# Editing a nanobody against a YgjP-like metallopeptidase

The target is a bacterial YgjP-like metallopeptidase domain-containing protein.

Target sequence: MRKSKPKTKAALKTLINSWAQEIKVVPKQIRVQEMRNKWASCSTSGWISFSSDLLYKSRKFQDYVIIHELLHLKIPNHGKLFKSMMNAFCPNWERAEIIFNKNSPSNK

Starting nanobody (numbered sequentially, not by an antibody scheme): QVQLQESGGGLVEAGGSLRLSCLGSGLISRFSAVGWFRQAPGKEREFVASIFISDGAANYADSVKGRFTISRDNAKNTVYLQMSSLKPEDTAVYYCAGNLKSGREVWGQGTQVTVSS

Folding the sequences together gives this model.
Amino acid sequence: MRKSKPKTKAALKTLINSWAQEIKVVPKQIRVQEMRNKWASCSTSGWISFSSDLLYKSRKFQDYVIIHELLHLKIPNHGKLFKSMMNAFCPNWERAEIIFNKNSPSNK
Amino acid sequence: QVQLQESGGGLVEAGGSLRLSCLGSGLISRFSAVGWFRQAPGKEREFVASIFISDGAANYADSVKGRFTISRDNAKNTVYLQMSSLKPEDTAVYYCAGNLKSGREVWGQGTQVTVSS
């Protein structure tokens, strides 16, 4: 079954936890909050924040941002292992990566 | 310098099993993750499986789920890929690769797996 796009911060947090479970990472804390300069951020202690502006983006972009940040809990750079695991979880992620790298929530 | 070396490849009949080993020259606890990749002739290298070294959590490509198992033995500085129910389509050179906690990526030289029908 296809998963529906989250419409609330609570639903987005549920999607984030679902991806954490699938990737098998355990973030210390997940926050969905207003963030103007970044789509997501990750601390070295395992705290992850996601921009609530993700609610207005496509499900594919949401999945990309979520998987990308969660994977950094275990893989600290964008080498071939990181990219290969991104391809496994988020096929055809290249368009989302372009948007992620060129835009911030404030530049929607 | 930390190095990775694969072993255990060979020729096996379809339906058979093989166990690949990936031995680290230093402690594998220095890696955040280790993975297995494969490359068939004329194709791009593709992801097979990965394991997070700290807790042993594993991830698999859809094409091998249920047939392959990745594991680690920290005491032996080794990551394993147990391959079962092998198919001719699994024929490839298998590489192990690791991401050090410092961020550097290390690749082995590869081991050939050939599955005959």

All structures and binding outcomes here are computed predictions, not measurements.

## Step 1: Positions 52 and 54

The nanobody's CDR2 takes two edits, phenylalanine 52 to tryptophan and serine 54 to aspartate. Predicted affinity rises sharply, and this becomes the template.

Phe52 packed against target Val25, Lys74 and Met85. Trp52 keeps those contacts, reaches target Lys24 and Ile75, and hydrogen-bonds to the backbone of Ile23 and Lys24. Its larger ring carries an NH donor that phenylalanine lacks. Asp54 gives up serine's hydrogen bond to target Lys74, so tryptophan looks the likelier contributor, though the edits are not separated.

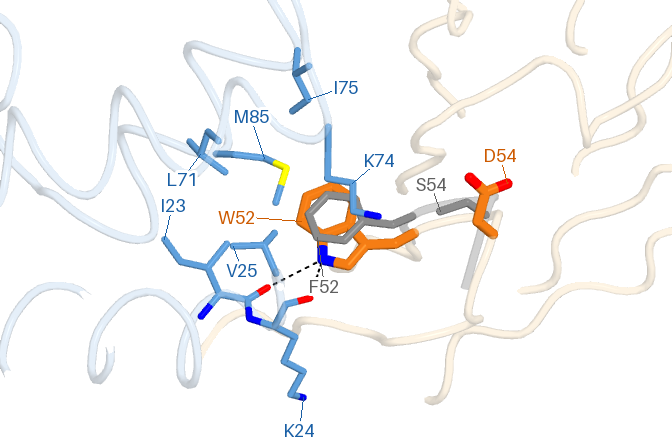
Phenylalanine 52 to tryptophan and serine 54 to aspartate, with old side chains gray, new ones orange, and target residues including Ile23, Lys24, Lys74 and Met85 blue. Here and below, any dashes link polar atoms that lie close in one sampled model; the text goes by what most predictions agree on, which may be fewer bonds.

## Step 2: Positions 52 and 105

With tryptophan 52 to phenylalanine and, in CDR3, glutamate 105 to threonine, predicted affinity falls steeply.

No reliable binding pose emerges. In the template, Glu105 lies against target Gly79 and Lys80 and hydrogen-bonds to the backbone of Lys80 and Leu81. These two begin a helix, where exposed NH groups suit a carboxylate. Threonine is shorter and neutral, but the loss of tryptophan could also explain the fall.

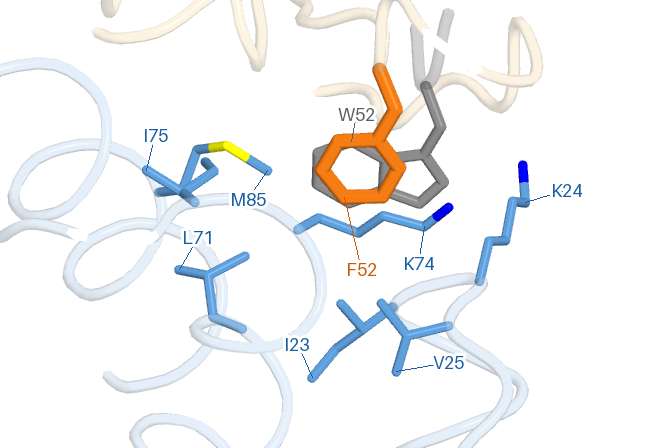
Tryptophan 52 to phenylalanine, beside target Ile23, Lys24, Lys74 and Met85.

## Step 3: Positions 32 and 50

Serine 32 to leucine in CDR1, paired with serine 50 to aspartate in CDR2, brings a large fall in predicted affinity.

The variant cannot be placed with confidence. Ser32 hydrogen-bonded to the backbone of target Lys74, which a leucine side chain cannot do. Ser50 sat against target Met85, a greasy neighbor for a charge. Either mismatch could be responsible.

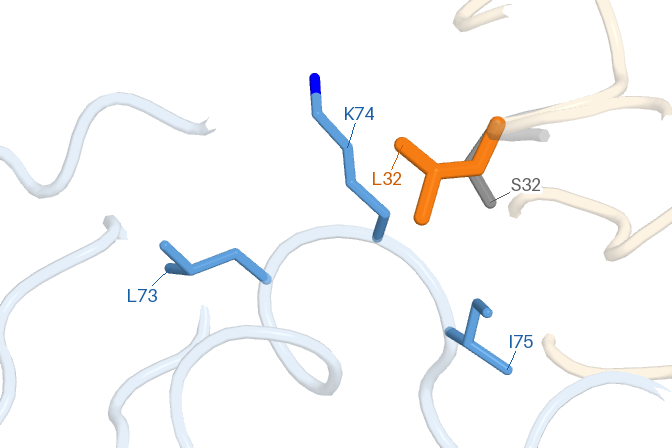
Serine 32 to leucine, overlaid on the template's pose near target Leu73, Lys74 and Ile75.

## Step 4: Positions 99 and 104

Both edits are in CDR3: asparagine 99 to threonine and arginine 104 to serine. Predicted affinity holds steady, and the template stays.

Thr99 keeps asparagine's contact with target Ile75 and trades Leu81 for Pro76, apparently an even exchange. Position 104 only grazes target Asn77 with either residue, which suggests its charge matters little.

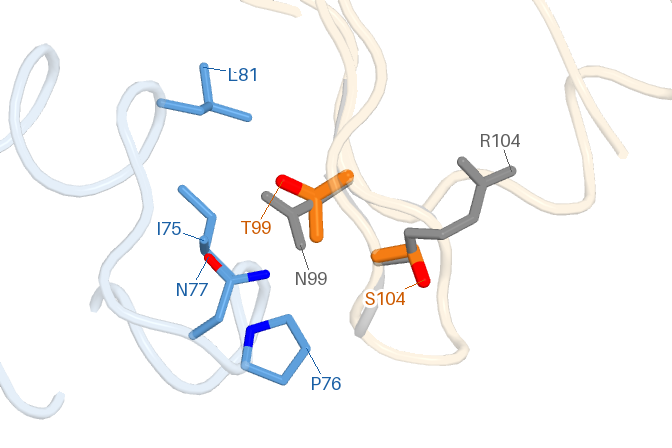
Asparagine 99 to threonine and arginine 104 to serine, with target Ile75, Pro76, Asn77 and Leu81.

## Step 5: Positions 32 and 98

After serine 32 to isoleucine and, in CDR3, glycine 98 to proline, predicted affinity falls a long way.

The modelled pose is unreliable. Isoleucine removes the hydroxyl available to the backbone of target Lys74. Gly98 only brushed target Leu81, but replacing the most flexible residue with the most constrained could reshape the loop.

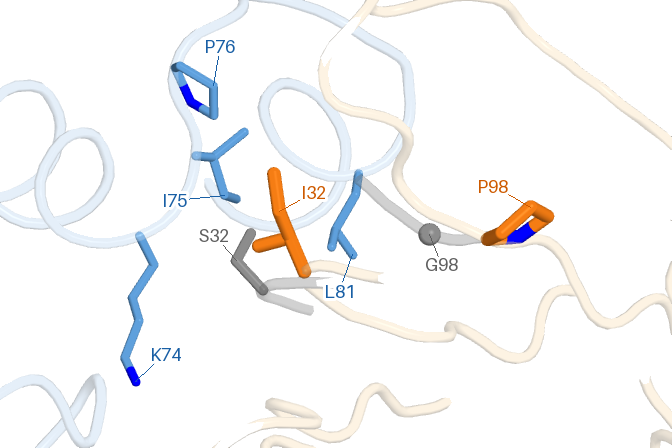
Serine 32 to isoleucine and glycine 98 to proline, near target Lys74, Ile75, Pro76 and Leu81.

## Step 6: Positions 52 and 97

This step combines tryptophan 52 to aspartate with alanine 97 to phenylalanine at the base of CDR3. Predicted affinity falls heavily.

There is no dependable pose to inspect. Aspartate would put a small, charged group where a broad ring covered target Val25, Ile75 and Met85, which is a plausible cause. Ala97 had no stable contact, and the effect of phenylalanine there cannot be read separately.

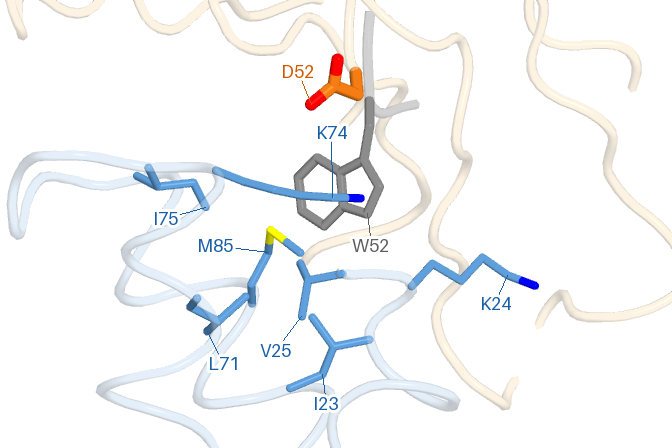
Tryptophan 52 to aspartate, among target Val25, Lys74, Ile75 and Met85.

## Step 7: Positions 52 and 54

Tryptophan 52 to phenylalanine, together with aspartate 54 to glycine, makes predicted affinity fall sharply.

Phe52 still packs against target Val25, Lys74 and Met85, but the backbone hydrogen bonds to Ile23 and Lys24 disappear, as does the contact with Ile75. Neither residue at 54 holds a steady contact. The nanobody's Asp55 gains a salt bridge to target Lys74, which evidently does not compensate.

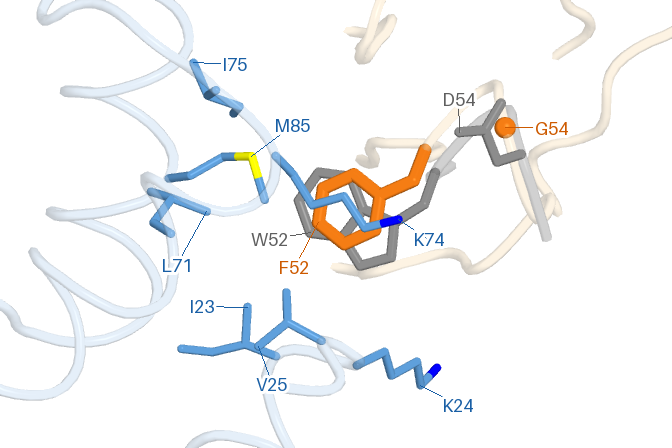
Tryptophan 52 to phenylalanine and aspartate 54 to glycine, with target Ile23, Lys24, Val25 and Lys74.

## Step 8: Positions 103 and 105

CDR3 receives glycine 103 to threonine and glutamate 105 to valine. The fall in predicted affinity is large.

No convincing pose is found. Gly103 bonded to target Asn77 through its backbone, something threonine could in principle retain. Valine's side chain cannot replace glutamate's hydrogen bonds to the target helix, so suspicion leans toward position 105.

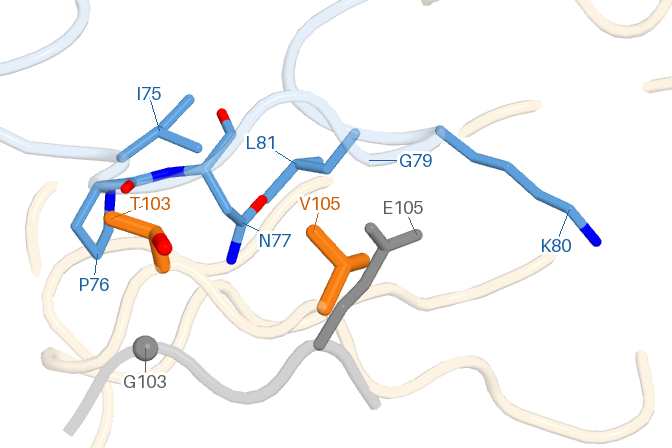
Glycine 103 to threonine and glutamate 105 to valine, laid onto the template's pose near target Asn77, Gly79, Lys80 and Leu81.

## Step 9: Positions 100 and 103

Leucine 100 to lysine and glycine 103 to tyrosine, both in CDR3, leave predicted affinity about level. Neither is carried forward.

Position 100 has no lasting contact before or after. Tyr103 makes the same backbone hydrogen bond to target Asn77 as glycine did. A large side chain therefore seems to fit here, so bulk at 103 is an unlikely explanation for step 8.

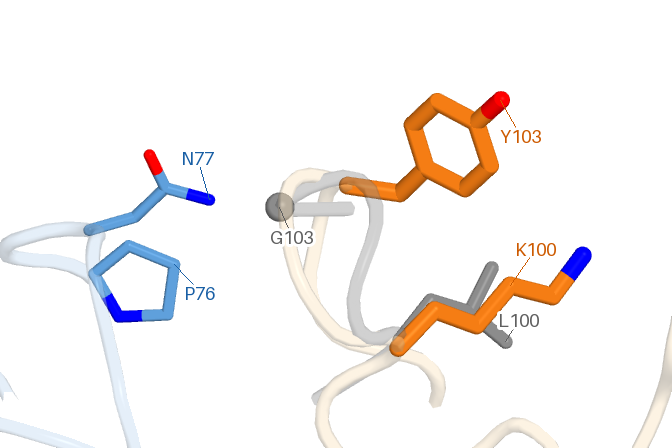
Leucine 100 to lysine and glycine 103 to tyrosine, near target Pro76 and Asn77.

## Step 10: Positions 100 and 104

With leucine 100 to aspartate and arginine 104 to glutamine, predicted affinity is essentially unchanged, and the template stays.

Asp100 just brushes target Pro76, and Gln104 skims target Asn77 as arginine did. Position 100 has now tolerated hydrophobic, positive and negative side chains, as expected at the edge of an interface.

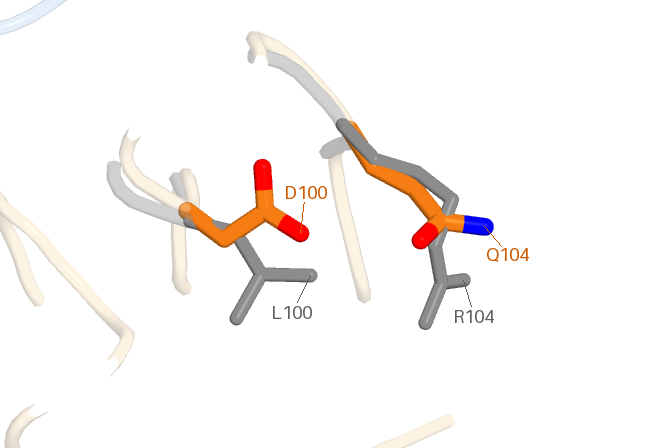
Leucine 100 to aspartate and arginine 104 to glutamine, with no target residue close enough to draw.

## Step 11: Positions 30 and 52

The edits are arginine 30 to asparagine in CDR1 and tryptophan 52 to phenylalanine. Predicted affinity falls.

Neither residue at 30 engages the target steadily. Phe52 again loses the backbone hydrogen bonds to target Ile23 and Lys24, while the nanobody's Asp54 and Asp55 both gain salt bridges to target Lys74. Every replacement of Trp52 has accompanied a fall, which points to tryptophan even though each came with a second edit.

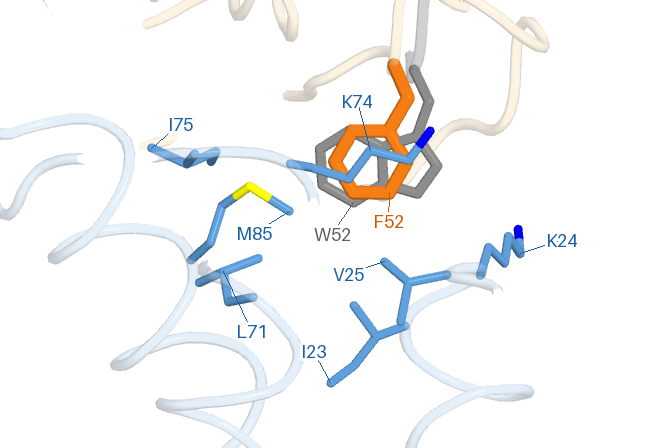
Tryptophan 52 to phenylalanine, facing target Ile23, Lys24, Ile75 and Met85.

## Step 12: Positions 32 and 59

Serine 32 to arginine comes with asparagine 59 to aspartate in CDR2, and predicted affinity falls steeply.

The complex has no trustworthy pose. Asn59 hydrogen-bonded to the backbone of target Ile23 and packed against Phe89. Aspartate has the same shape but lacks the amide donor and adds a charge. Arg32 would bring bulk and positive charge near target Lys74. Both edits are plausible causes.

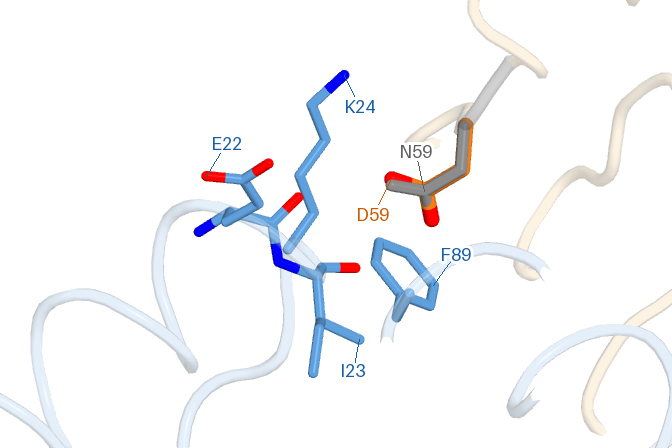
Asparagine 59 to aspartate, superimposed on the template's pose beside target Glu22, Ile23, Lys24 and Phe89.

## Step 13: Positions 58 and 101

Alanine 58 to arginine in CDR2 is paired with lysine 101 to serine in CDR3. Predicted affinity rises, making this the new template.

Arg58 keeps alanine's backbone hydrogen bond to target Lys24. Lys101 had no steady contact, and Ser101 only grazes target Pro76. Elsewhere, the nanobody's Asp54 pairs with target Lys74, but that also happened in steps 9 and 10 without a gain. The contacts do not explain this rise.

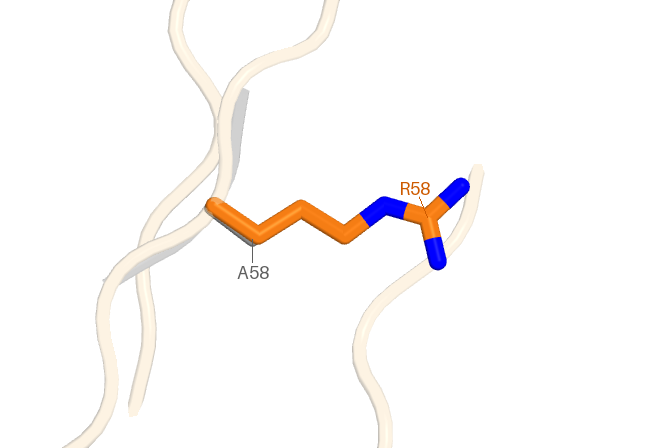
Alanine 58 to arginine, with no target residue near enough to appear.

## Step 14: Positions 97 and 99

With alanine 97 to tyrosine and asparagine 99 to serine, predicted affinity rises, and both edits join the template.

Ala97 scarcely reached target Leu81, whereas the tyrosine ring packs against it. Ser99 exchanges packing on target Ile75 for a hydrogen bond to Asn77. The nanobody framework adjusts too: Phe37 meets target Lys80, Phe47 meets target Leu81, and Arg45 replaces a like-charge encounter with Lys80 by a backbone hydrogen bond. Better seating on this helix may explain the gain.

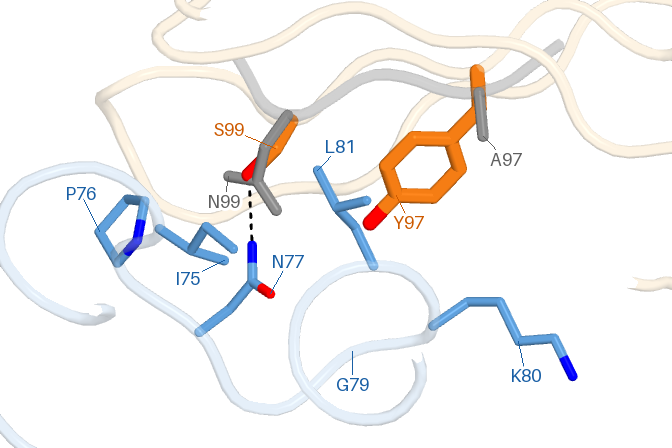
Alanine 97 to tyrosine and asparagine 99 to serine, with target Ile75, Asn77, Lys80 and Leu81.

## Step 15: Positions 101 and 105

Serine 101 to lysine and glutamate 105 to aspartate produce a large fall in predicted affinity.

Either residue at 101 only skims target Pro76. Asp105 loses glutamate's contact with target Gly79 and its hydrogen bond to the Lys80 backbone, bonding to Asn77 instead, while the nanobody's Ser99 loses its own bond to Asn77. With the charge at 105 unchanged, reach seems to matter. Lys101 may contribute, since it reverses part of step 13.

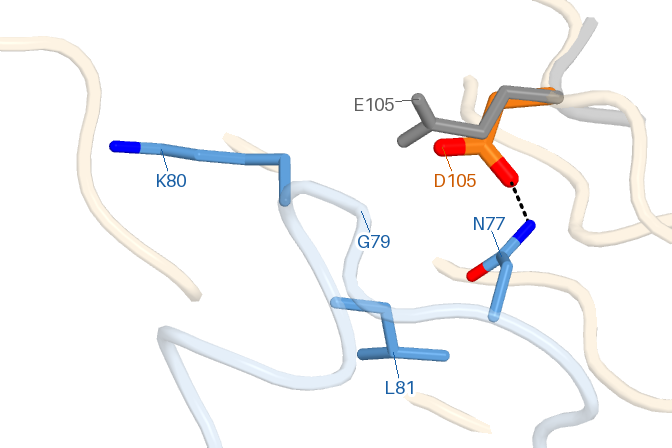
Glutamate 105 to aspartate, near target Asn77, Gly79, Lys80 and Leu81.

## Step 16: Positions 58 and 97

Under arginine 58 to alanine and tyrosine 97 to alanine, predicted affinity falls.

Position 58 keeps its backbone bond to target Lys24. Ala97 barely reaches target Leu81, and the framework contacts gained in step 14 vanish although the nanobody retains Ser99. This suggests tyrosine supports that seating, though losing Arg58 may also cost something.

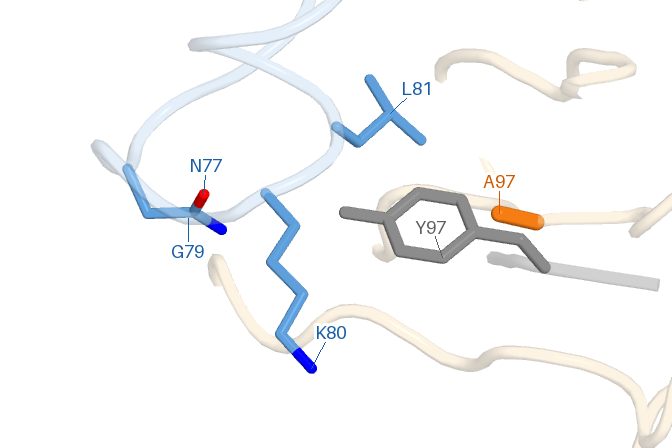
Tyrosine 97 to alanine, beside target Asn77, Gly79, Lys80 and Leu81.

## Step 17: Positions 59 and 99

The edits are asparagine 59 to proline and serine 99 to glycine. Predicted affinity falls sharply.

Pro59 keeps asparagine's packing on target Met85 and adds Lys24, but may strain CDR2. Gly99 has no hydroxyl, and the bond to target Asn77 goes. The nanobody's Ser32 also loses its bond to target Lys74, and its Arg45 again brings like charge near target Lys80. The disruption is widespread and cannot be assigned to one edit.

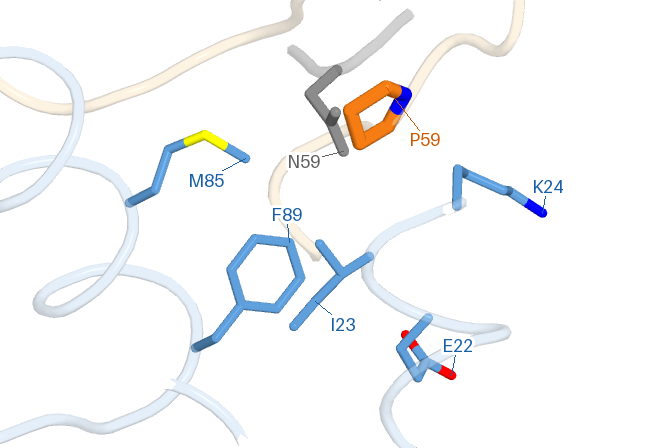
Asparagine 59 to proline, with target Ile23, Lys24, Met85 and Phe89.

## The best design and what the target wants

The best design is the template from step 14, which carries Trp52, Asp54, Arg58, Tyr97, Ser99 and Ser101. Its modelled interface is confident, and its predicted affinity is far above that of the start.

Final sequence: QVQLQESGGGLVEAGGSLRLSCLGSGLISRFSAVGWFRQAPGKEREFVASIWIDDGARNYADSVKGRFTISRDNAKNTVYLQMSSLKPEDTAVYYCYGSLSSGREVWGQGTQVTVSS

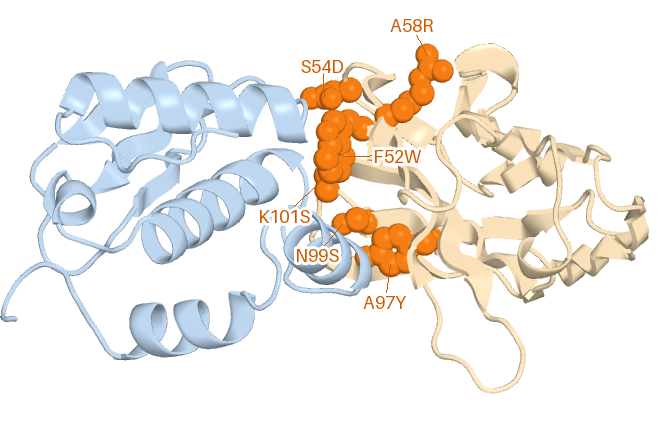
The final complex, with the target pale blue, the nanobody pale orange, and side chains that differ from the start as orange spheres.

The predictions favor a binder that covers hydrophobic patches while hydrogen-bonding to exposed target backbone. Since all edits came in pairs, preferences at single positions remain inferences.

The strongest case is for tryptophan at nanobody position 52, where it packs against target Lys74, Ile75 and Met85 and bonds to the backbone of Ile23 and Lys24. Glutamate at 105 appears to have the length and charge to reach the helix start at target Lys80. Tyrosine at 97 suits target Leu81, alongside the framework's Phe37 and Phe47. Small polar residues fit best at nanobody positions 32, 59 and 99: serine by the target's Lys74 backbone, asparagine by Met85, and serine by Asn77.

The nanobody's Asp54 and Asp55 complement target Lys74, though those salt bridges do not make up for losing Trp52. Arg58 and Ser101 are worth keeping as a pair, without a clear structural reason. Positions 100 and 104 look permissive, and 103 accepts tyrosine.

The predictions argue against shrinking the side chain at 52 or 105, adding bulk at 32, and placing aspartate at 50 or 59 or proline at 59 or 98.